Substitutions in a minibinder against a YopX domain protein

The target was a YopX protein domain-containing protein from Gammaproteobacteria.

Target sequence: MIDYIIRLIRQCFPLQVKWVSWDGNILTLSGKDWSFSTISAWRVLGDASSIEYACWDEAVEKRIKEFEGEKIIGVDKQGAIVTVDPVFKLSTGKQLEIFSSDTFEPWVLKLPDGQVFAGALEMGEPTISLVKSAA

Starting binder sequence: GVEEFKKILKNLLEKTKKEFKIKKKEAGKSEKKLHSVENKLFFEGRKEMVKNFKKFHRATDSPKEKRQLREEAREFLRKLRELLYQ

All structures and outcomes here were computed predictions, not laboratory measurements.

Trial 1 was R74Q/R81E, in the binder's third helix. Arg74 had packed against target Phe104 and hydrogen-bonded to the Leu121 backbone, while Arg81 had touched target Val131 and formed a salt bridge with Glu105. The pair probably impaired binding severely, and the starting design remained the current lead. No reliable pose emerged. A glutamate facing target Glu105 could have turned attraction into repulsion, but neither substitution was tested alone.

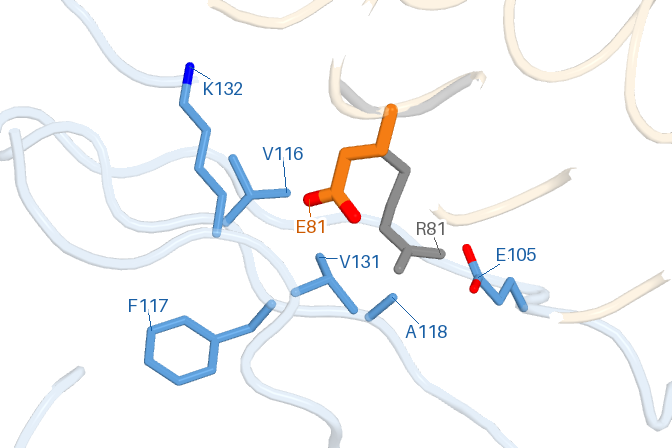
R81E overlaid on the earlier pose near target Glu105 and Val131, with the old side chain gray, the new one orange and target residues blue. These views use one predicted model apiece and draw its polar contacts as dashes; a bond that most other predictions lack is treated as absent in the text.

Trial 2 was R46F, in the second helix. Arg46 had lain against target Ile39 and Phe104, paired with Asp102, and hydrogen-bonded to the backbone of Phe104 and Glu105. The variant was predicted to bind less tightly than the current lead. It could not be placed with confidence, plausibly because a phenyl ring offers neither arginine's charge nor its hydrogen bond donors.

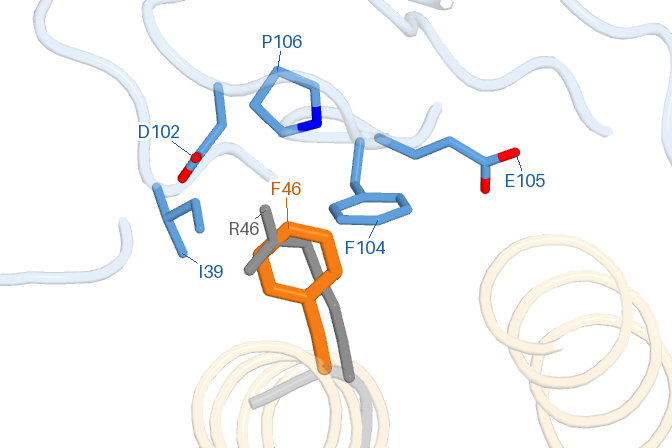
R46F beside target Ile39, Asp102 and Phe104.

Trial 3 was F43H/R67K. Phe43, in the second helix, had rested on target Ile26, Ser37, Ile39 and Pro106, whereas Arg67, in the third, had no persistent target contact. These substitutions yielded a tighter predicted binder, which became the current lead. His43 exchanged the Pro106 contact for Thr38 and hydrogen-bonded to target Ser37, and binder Asn39 gained a hydrogen bond to target Ser35. Lys67 made no lasting contact. A small polar ring may have suited this hydroxyl-rich patch, although its contribution was not isolated.

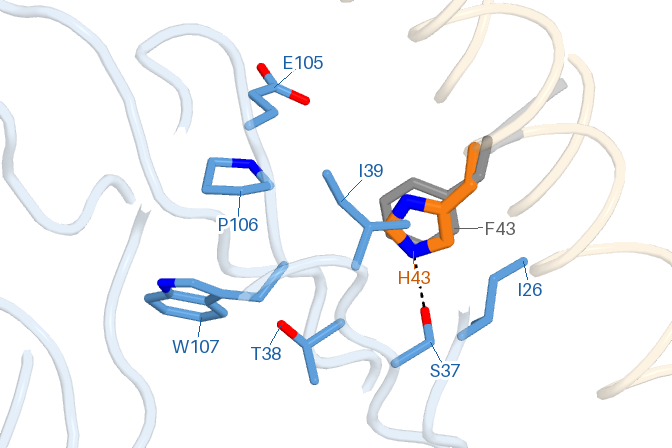
F43H among target Ile26, Ser37, Thr38 and Ile39.

Trial 4, R81P, removed the arginine that had paired with target Glu105 and touched Val131. With it, the modelled complex seemed far more loosely bound, and the lead was unchanged. There was no trustworthy pose. Proline cannot form the salt bridge and tends to disrupt helices, so either effect could have been responsible.

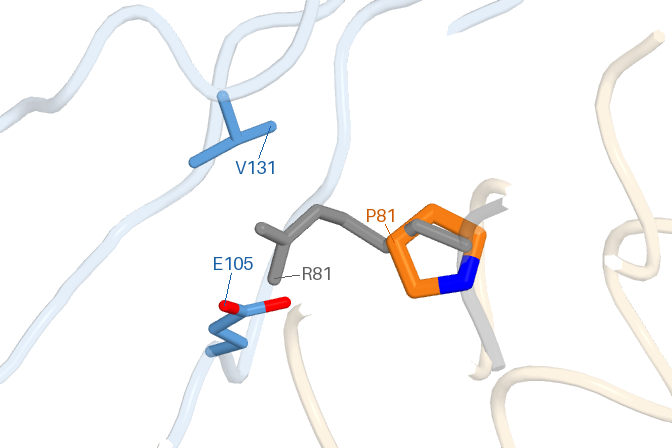
R81P overlaid on the earlier pose near target Glu105 and Val131.

Trial 5 was L41F/H43Y, both in the second helix. Leu41 had no stable target contact, and His43 had sat on target Ile26, Ser37, Thr38 and Ile39, hydrogen-bonding to Ser37. Predicted binding worsened, and both substitutions were dropped. Phe41 also made no stable contact. Tyr43 kept histidine's partners and added a hydrogen bond to the Ser37 backbone, but binder Asn39 lost its bond to target Ser35. That bond was missing with both larger rings at position 43, which suggested crowding, though Phe41 could also have mattered.

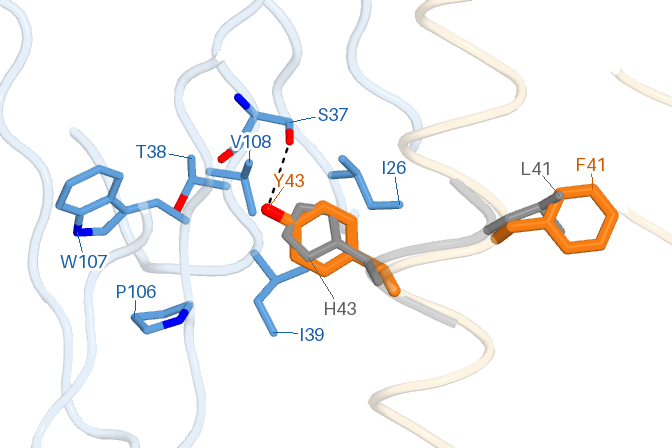
L41F/H43Y with target Ile26, Ser37, Thr38 and Ile39.

Trial 6 was R46L. In the current lead, Arg46 touched target Ile39 and Phe104, with a salt bridge to Asp102 and a hydrogen bond to the Phe104 backbone. The substitution probably weakened binding greatly and was discarded. Leu46 retained only the packing against Phe104, apparently too little to replace the polar interactions.

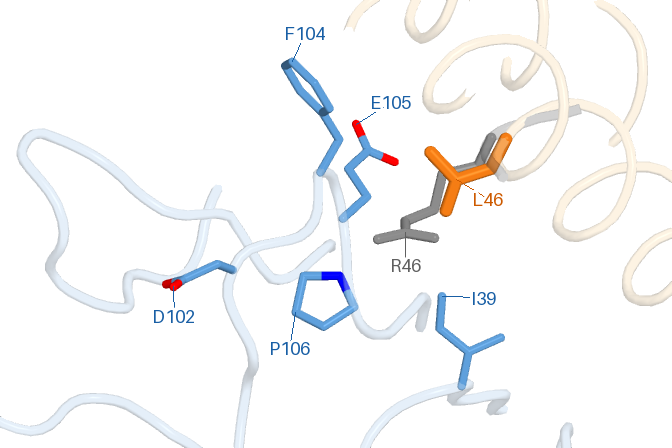
R46L near target Ile39, Asp102 and Phe104.

Trial 7, R46I, replaced the same arginine and its links to target Ile39, Asp102 and Phe104. This variant was expected to bind less tightly than the current lead and was set aside. Ile46 likewise touched only Phe104, again suggesting a need for arginine's reach and charge. The contacts did not explain why the penalty was smaller than with leucine.

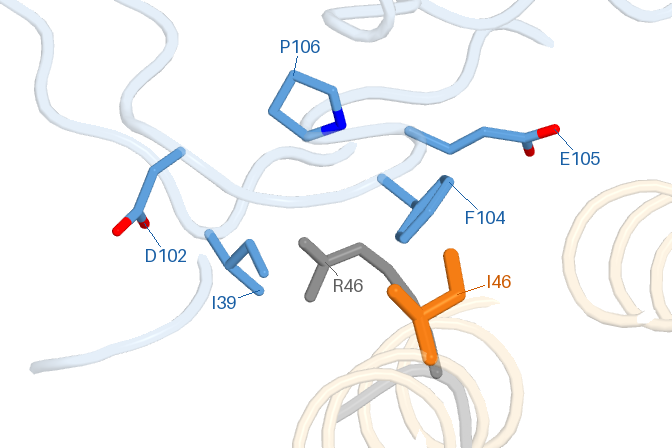
R46I near target Ile39, Asp102 and Phe104.

Trial 8 was K32L, at a second-helix lysine that had leaned on target Trp19. It gave a looser predicted binder and was not kept. Leu32 still touched Trp19, but binder His35 no longer packed against target Trp34. The cost may therefore have been indirect, with the branched side chain unsettling a nearby contact.

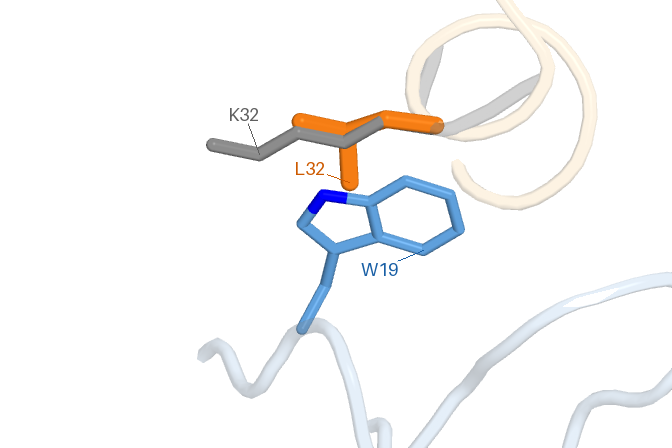
K32L against target Trp19.

Trial 9 was Y85F, in the binder's C-terminal loop. Tyr85 had packed against target Val108 and Lys110, and its backbone had hydrogen-bonded to target Lys132. With this substitution, the modelled complex seemed more tightly bound, and the variant became the current lead. Phe85 kept the packing without the backbone bond. A purely nonpolar ring perhaps fitted better against the valine and the lysine's hydrocarbon stem, though the contacts gave no clear explanation.

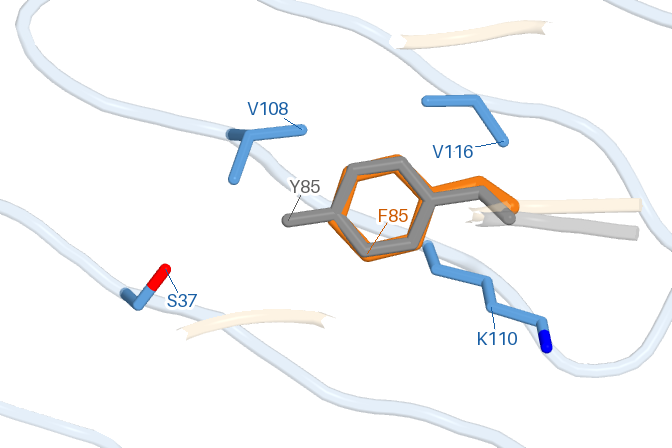
Y85F beside target Val108, Lys110 and Val116.

Trial 10 was R74E. In the current lead, Arg74 formed a salt bridge with target Glu122. Computed binding worsened, so arginine stayed. Glu74 only grazed target Phe104, and the reversed charge had probably replaced attraction to Glu122 with repulsion.

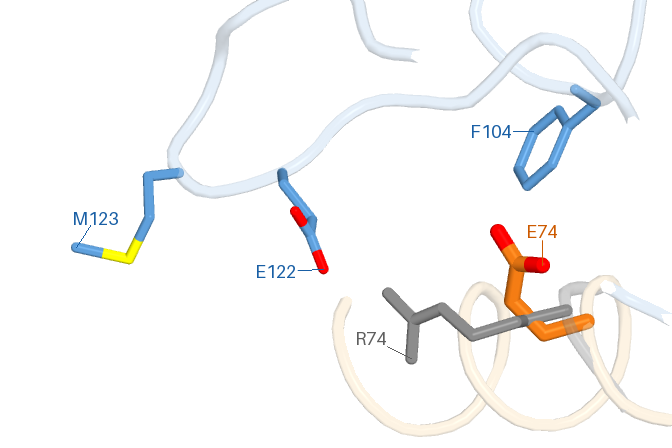
R74E near target Phe104 and Glu122.

Trial 11, F85E, replaced the ring lying on target Val108 and Lys110. It probably impaired binding badly and was not carried forward. Glu85 gave up that packing and formed a salt bridge with target Lys132. Binder Lys40 newly paired with target Asp23, and binder Lys47 touched target Ile39, but binder His35 lost its hold on target Trp34 and binder Arg46 left target Ile39. The new salt bridges apparently could not compensate for the lost ring and the wider rearrangement.

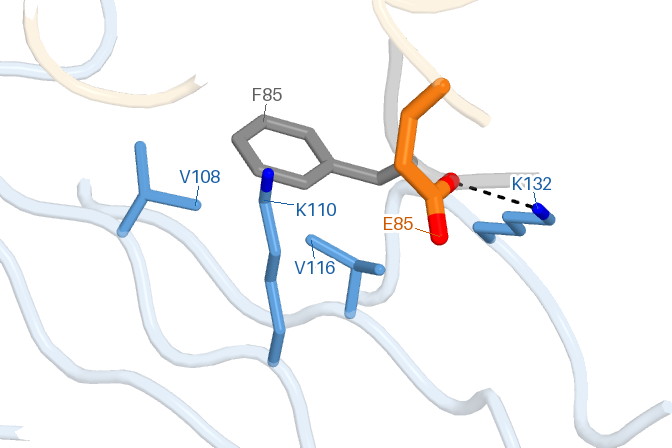
F85E with target Val108, Lys110, Val116 and Lys132.

Trial 12 was R74H, at the arginine paired with target Glu122. The variant was predicted to bind more tightly than the current lead and took its place. His74 packed against target Phe104 and hydrogen-bonded to Glu122, while binder Arg70 took over the salt bridge. Histidine seemed to serve both the aromatic and the acidic neighbour, without the repulsion expected of glutamate.

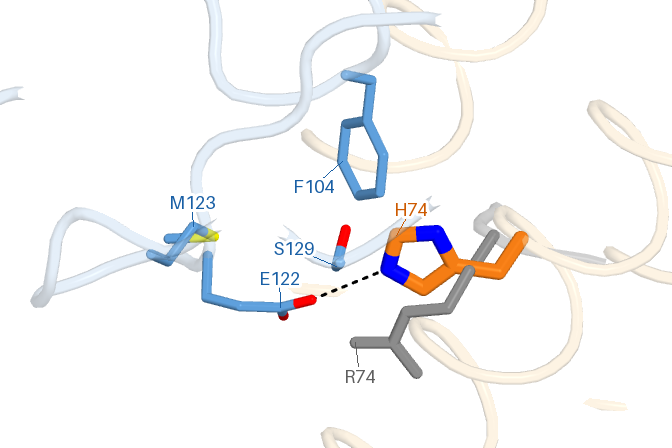
R74H with target Phe104 and Glu122.

Trial 13 was K40M/R46Y, both in the second helix. Lys40 had only brushed target Ile26, while Arg46 had engaged target Ile39, Asp102 and Phe104. Together the substitutions yielded a much looser predicted binder, and neither was kept. No dependable pose was found. Loss of the Asp102 salt bridge would fit the other results at position 46, but an effect of Met40 could not be excluded.

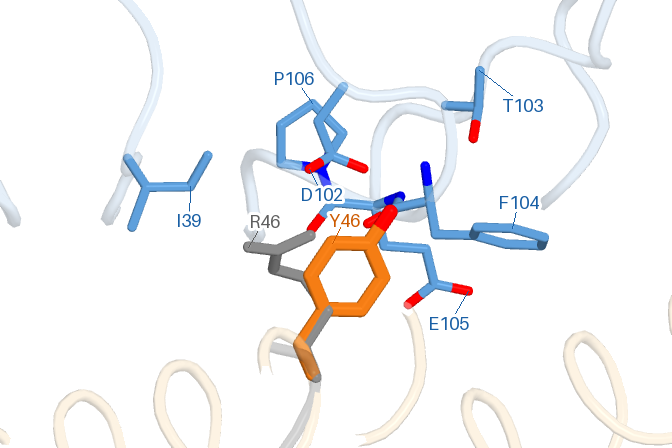
R46Y overlaid on the earlier pose near target Ile39, Asp102 and Phe104.

Trial 14, L77A, shortened a third-helix leucine that had packed against target Phe104 and Glu105. The modelled complex seemed more loosely bound, and leucine was retained. Ala77 hardly reached Glu105 and missed Phe104, probably leaving a gap beside the target's ring.

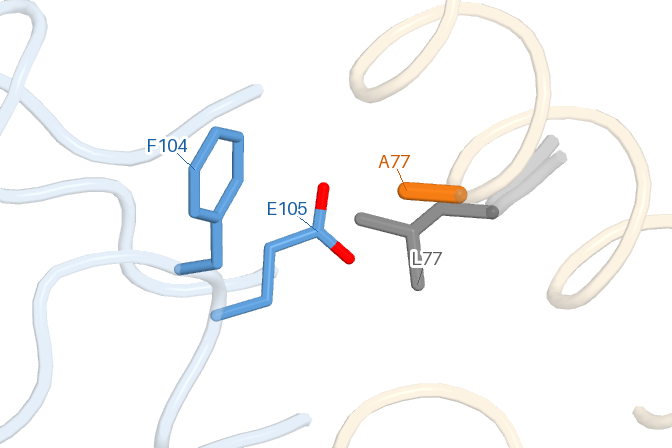
L77A facing target Phe104 and Glu105.

Trial 15 was E31F, in the second helix. Glu31 had touched target Trp19 and Lys32 and hydrogen-bonded to the backbone of target Asp33, despite lying near that residue's negative charge. Predicted binding worsened sharply, and the lead stood. Phe31 kept the packing but lost the hydrogen bond. Binder His35 let go of target Trp34 and bonded to the backbone of target Lys32, while the backbone of binder Phe85 bonded to target Lys132. The glutamate's hydrogen bond may have held this end of the helix in position.

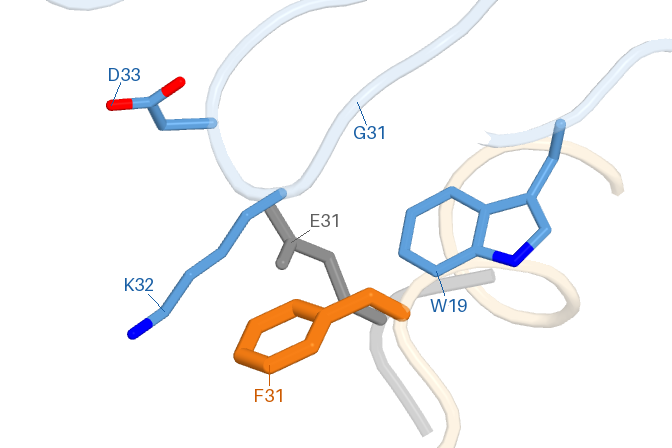
E31F near target Trp19, Lys32 and Asp33.

Trial 16, E31A, truncated the same glutamate, which had contacted target Trp19, Lys32 and Asp33. It probably impaired binding heavily and was discarded. Ala31 touched only Trp19. Binder His35 again moved its hydrogen bond from the target's Trp34 backbone to that of Lys32, and binder Phe85 again bonded to target Lys132, while binder Arg70 lost its salt bridge with target Glu122. Since large and small replacements both fared poorly, the carboxylate's hydrogen bond seemed to outweigh the nearby like charge.

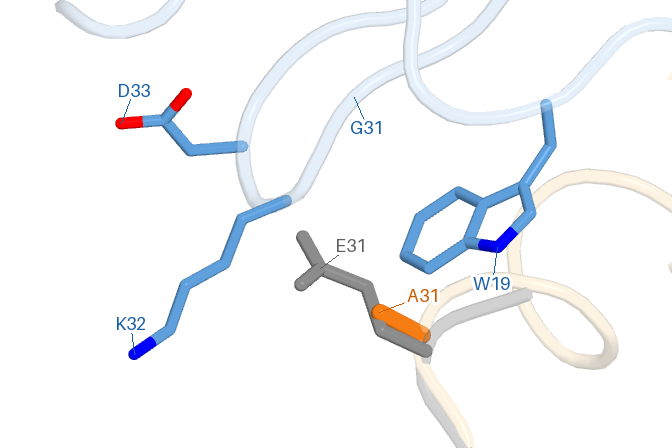
E31A near target Trp19, Lys32 and Asp33.

Trial 17 was L77I, at the leucine resting on target Phe104 and Glu105. The variant was expected to bind less tightly than the current lead and was not adopted. Ile77 kept Glu105 but lost Phe104, and a backbone hydrogen bond appeared between binder Phe85 and target Lys132. As with alanine, the likely cost was the missing Phe104 contact, here through different branching rather than smaller size.

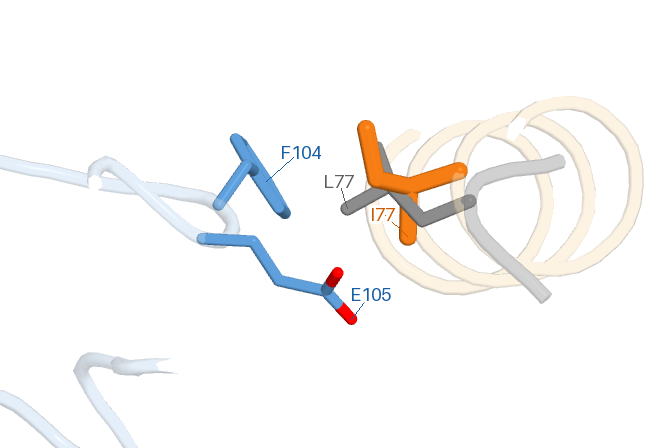
L77I facing target Phe104 and Glu105.

The best design overall was the lead from trial 12, carrying F43H/R67K/R74H/Y85F. Its interface was modelled with confidence, and its predicted binding was far better than that of the starting design.

Final binder sequence: GVEEFKKILKNLLEKTKKEFKIKKKEAGKSEKKLHSVENKLFHEGRKEMVKNFKKFHRATDSPKEKKQLREEAHEFLRKLRELLFQ

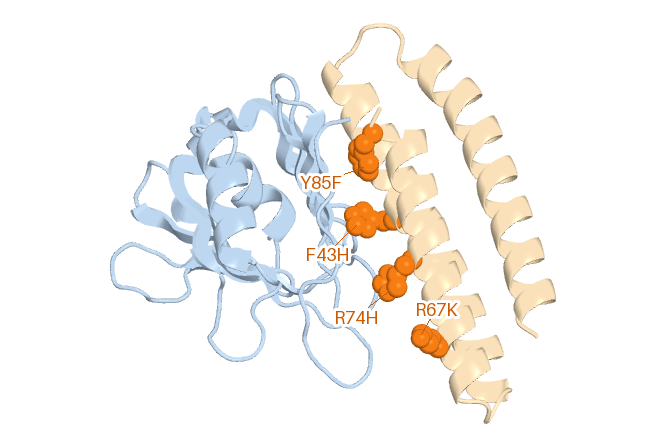
The whole final complex, with the target pale blue, the binder pale orange and side chains that differ from the start as orange spheres.

The predictions favored a binder that surrounded target Phe104, using leucine at position 77 and histidine at 74 alongside the untested Met49, Val50, Phe53 and Ala73. They also favored arginines facing the target's nearby acids: Arg46 at Asp102, Arg81 at Glu105 and, though never varied, Arg70 at Glu122. Along the target's strands, the preferred side chains were a nonpolar ring at binder position 85, against Val108, Lys110 and Val116, and, more tentatively, histidine at 43, hydrogen-bonding to Ser37. Near target Trp19, the models preferred to keep binder Glu31 and Lys32, with binder His35 still engaging target Trp34.

The choices to avoid, by these predictions, were hydrophobic replacements at binder positions 31, 32 and 46, alanine or isoleucine at 77, proline at 81, and glutamate at 74, 85 and probably 81.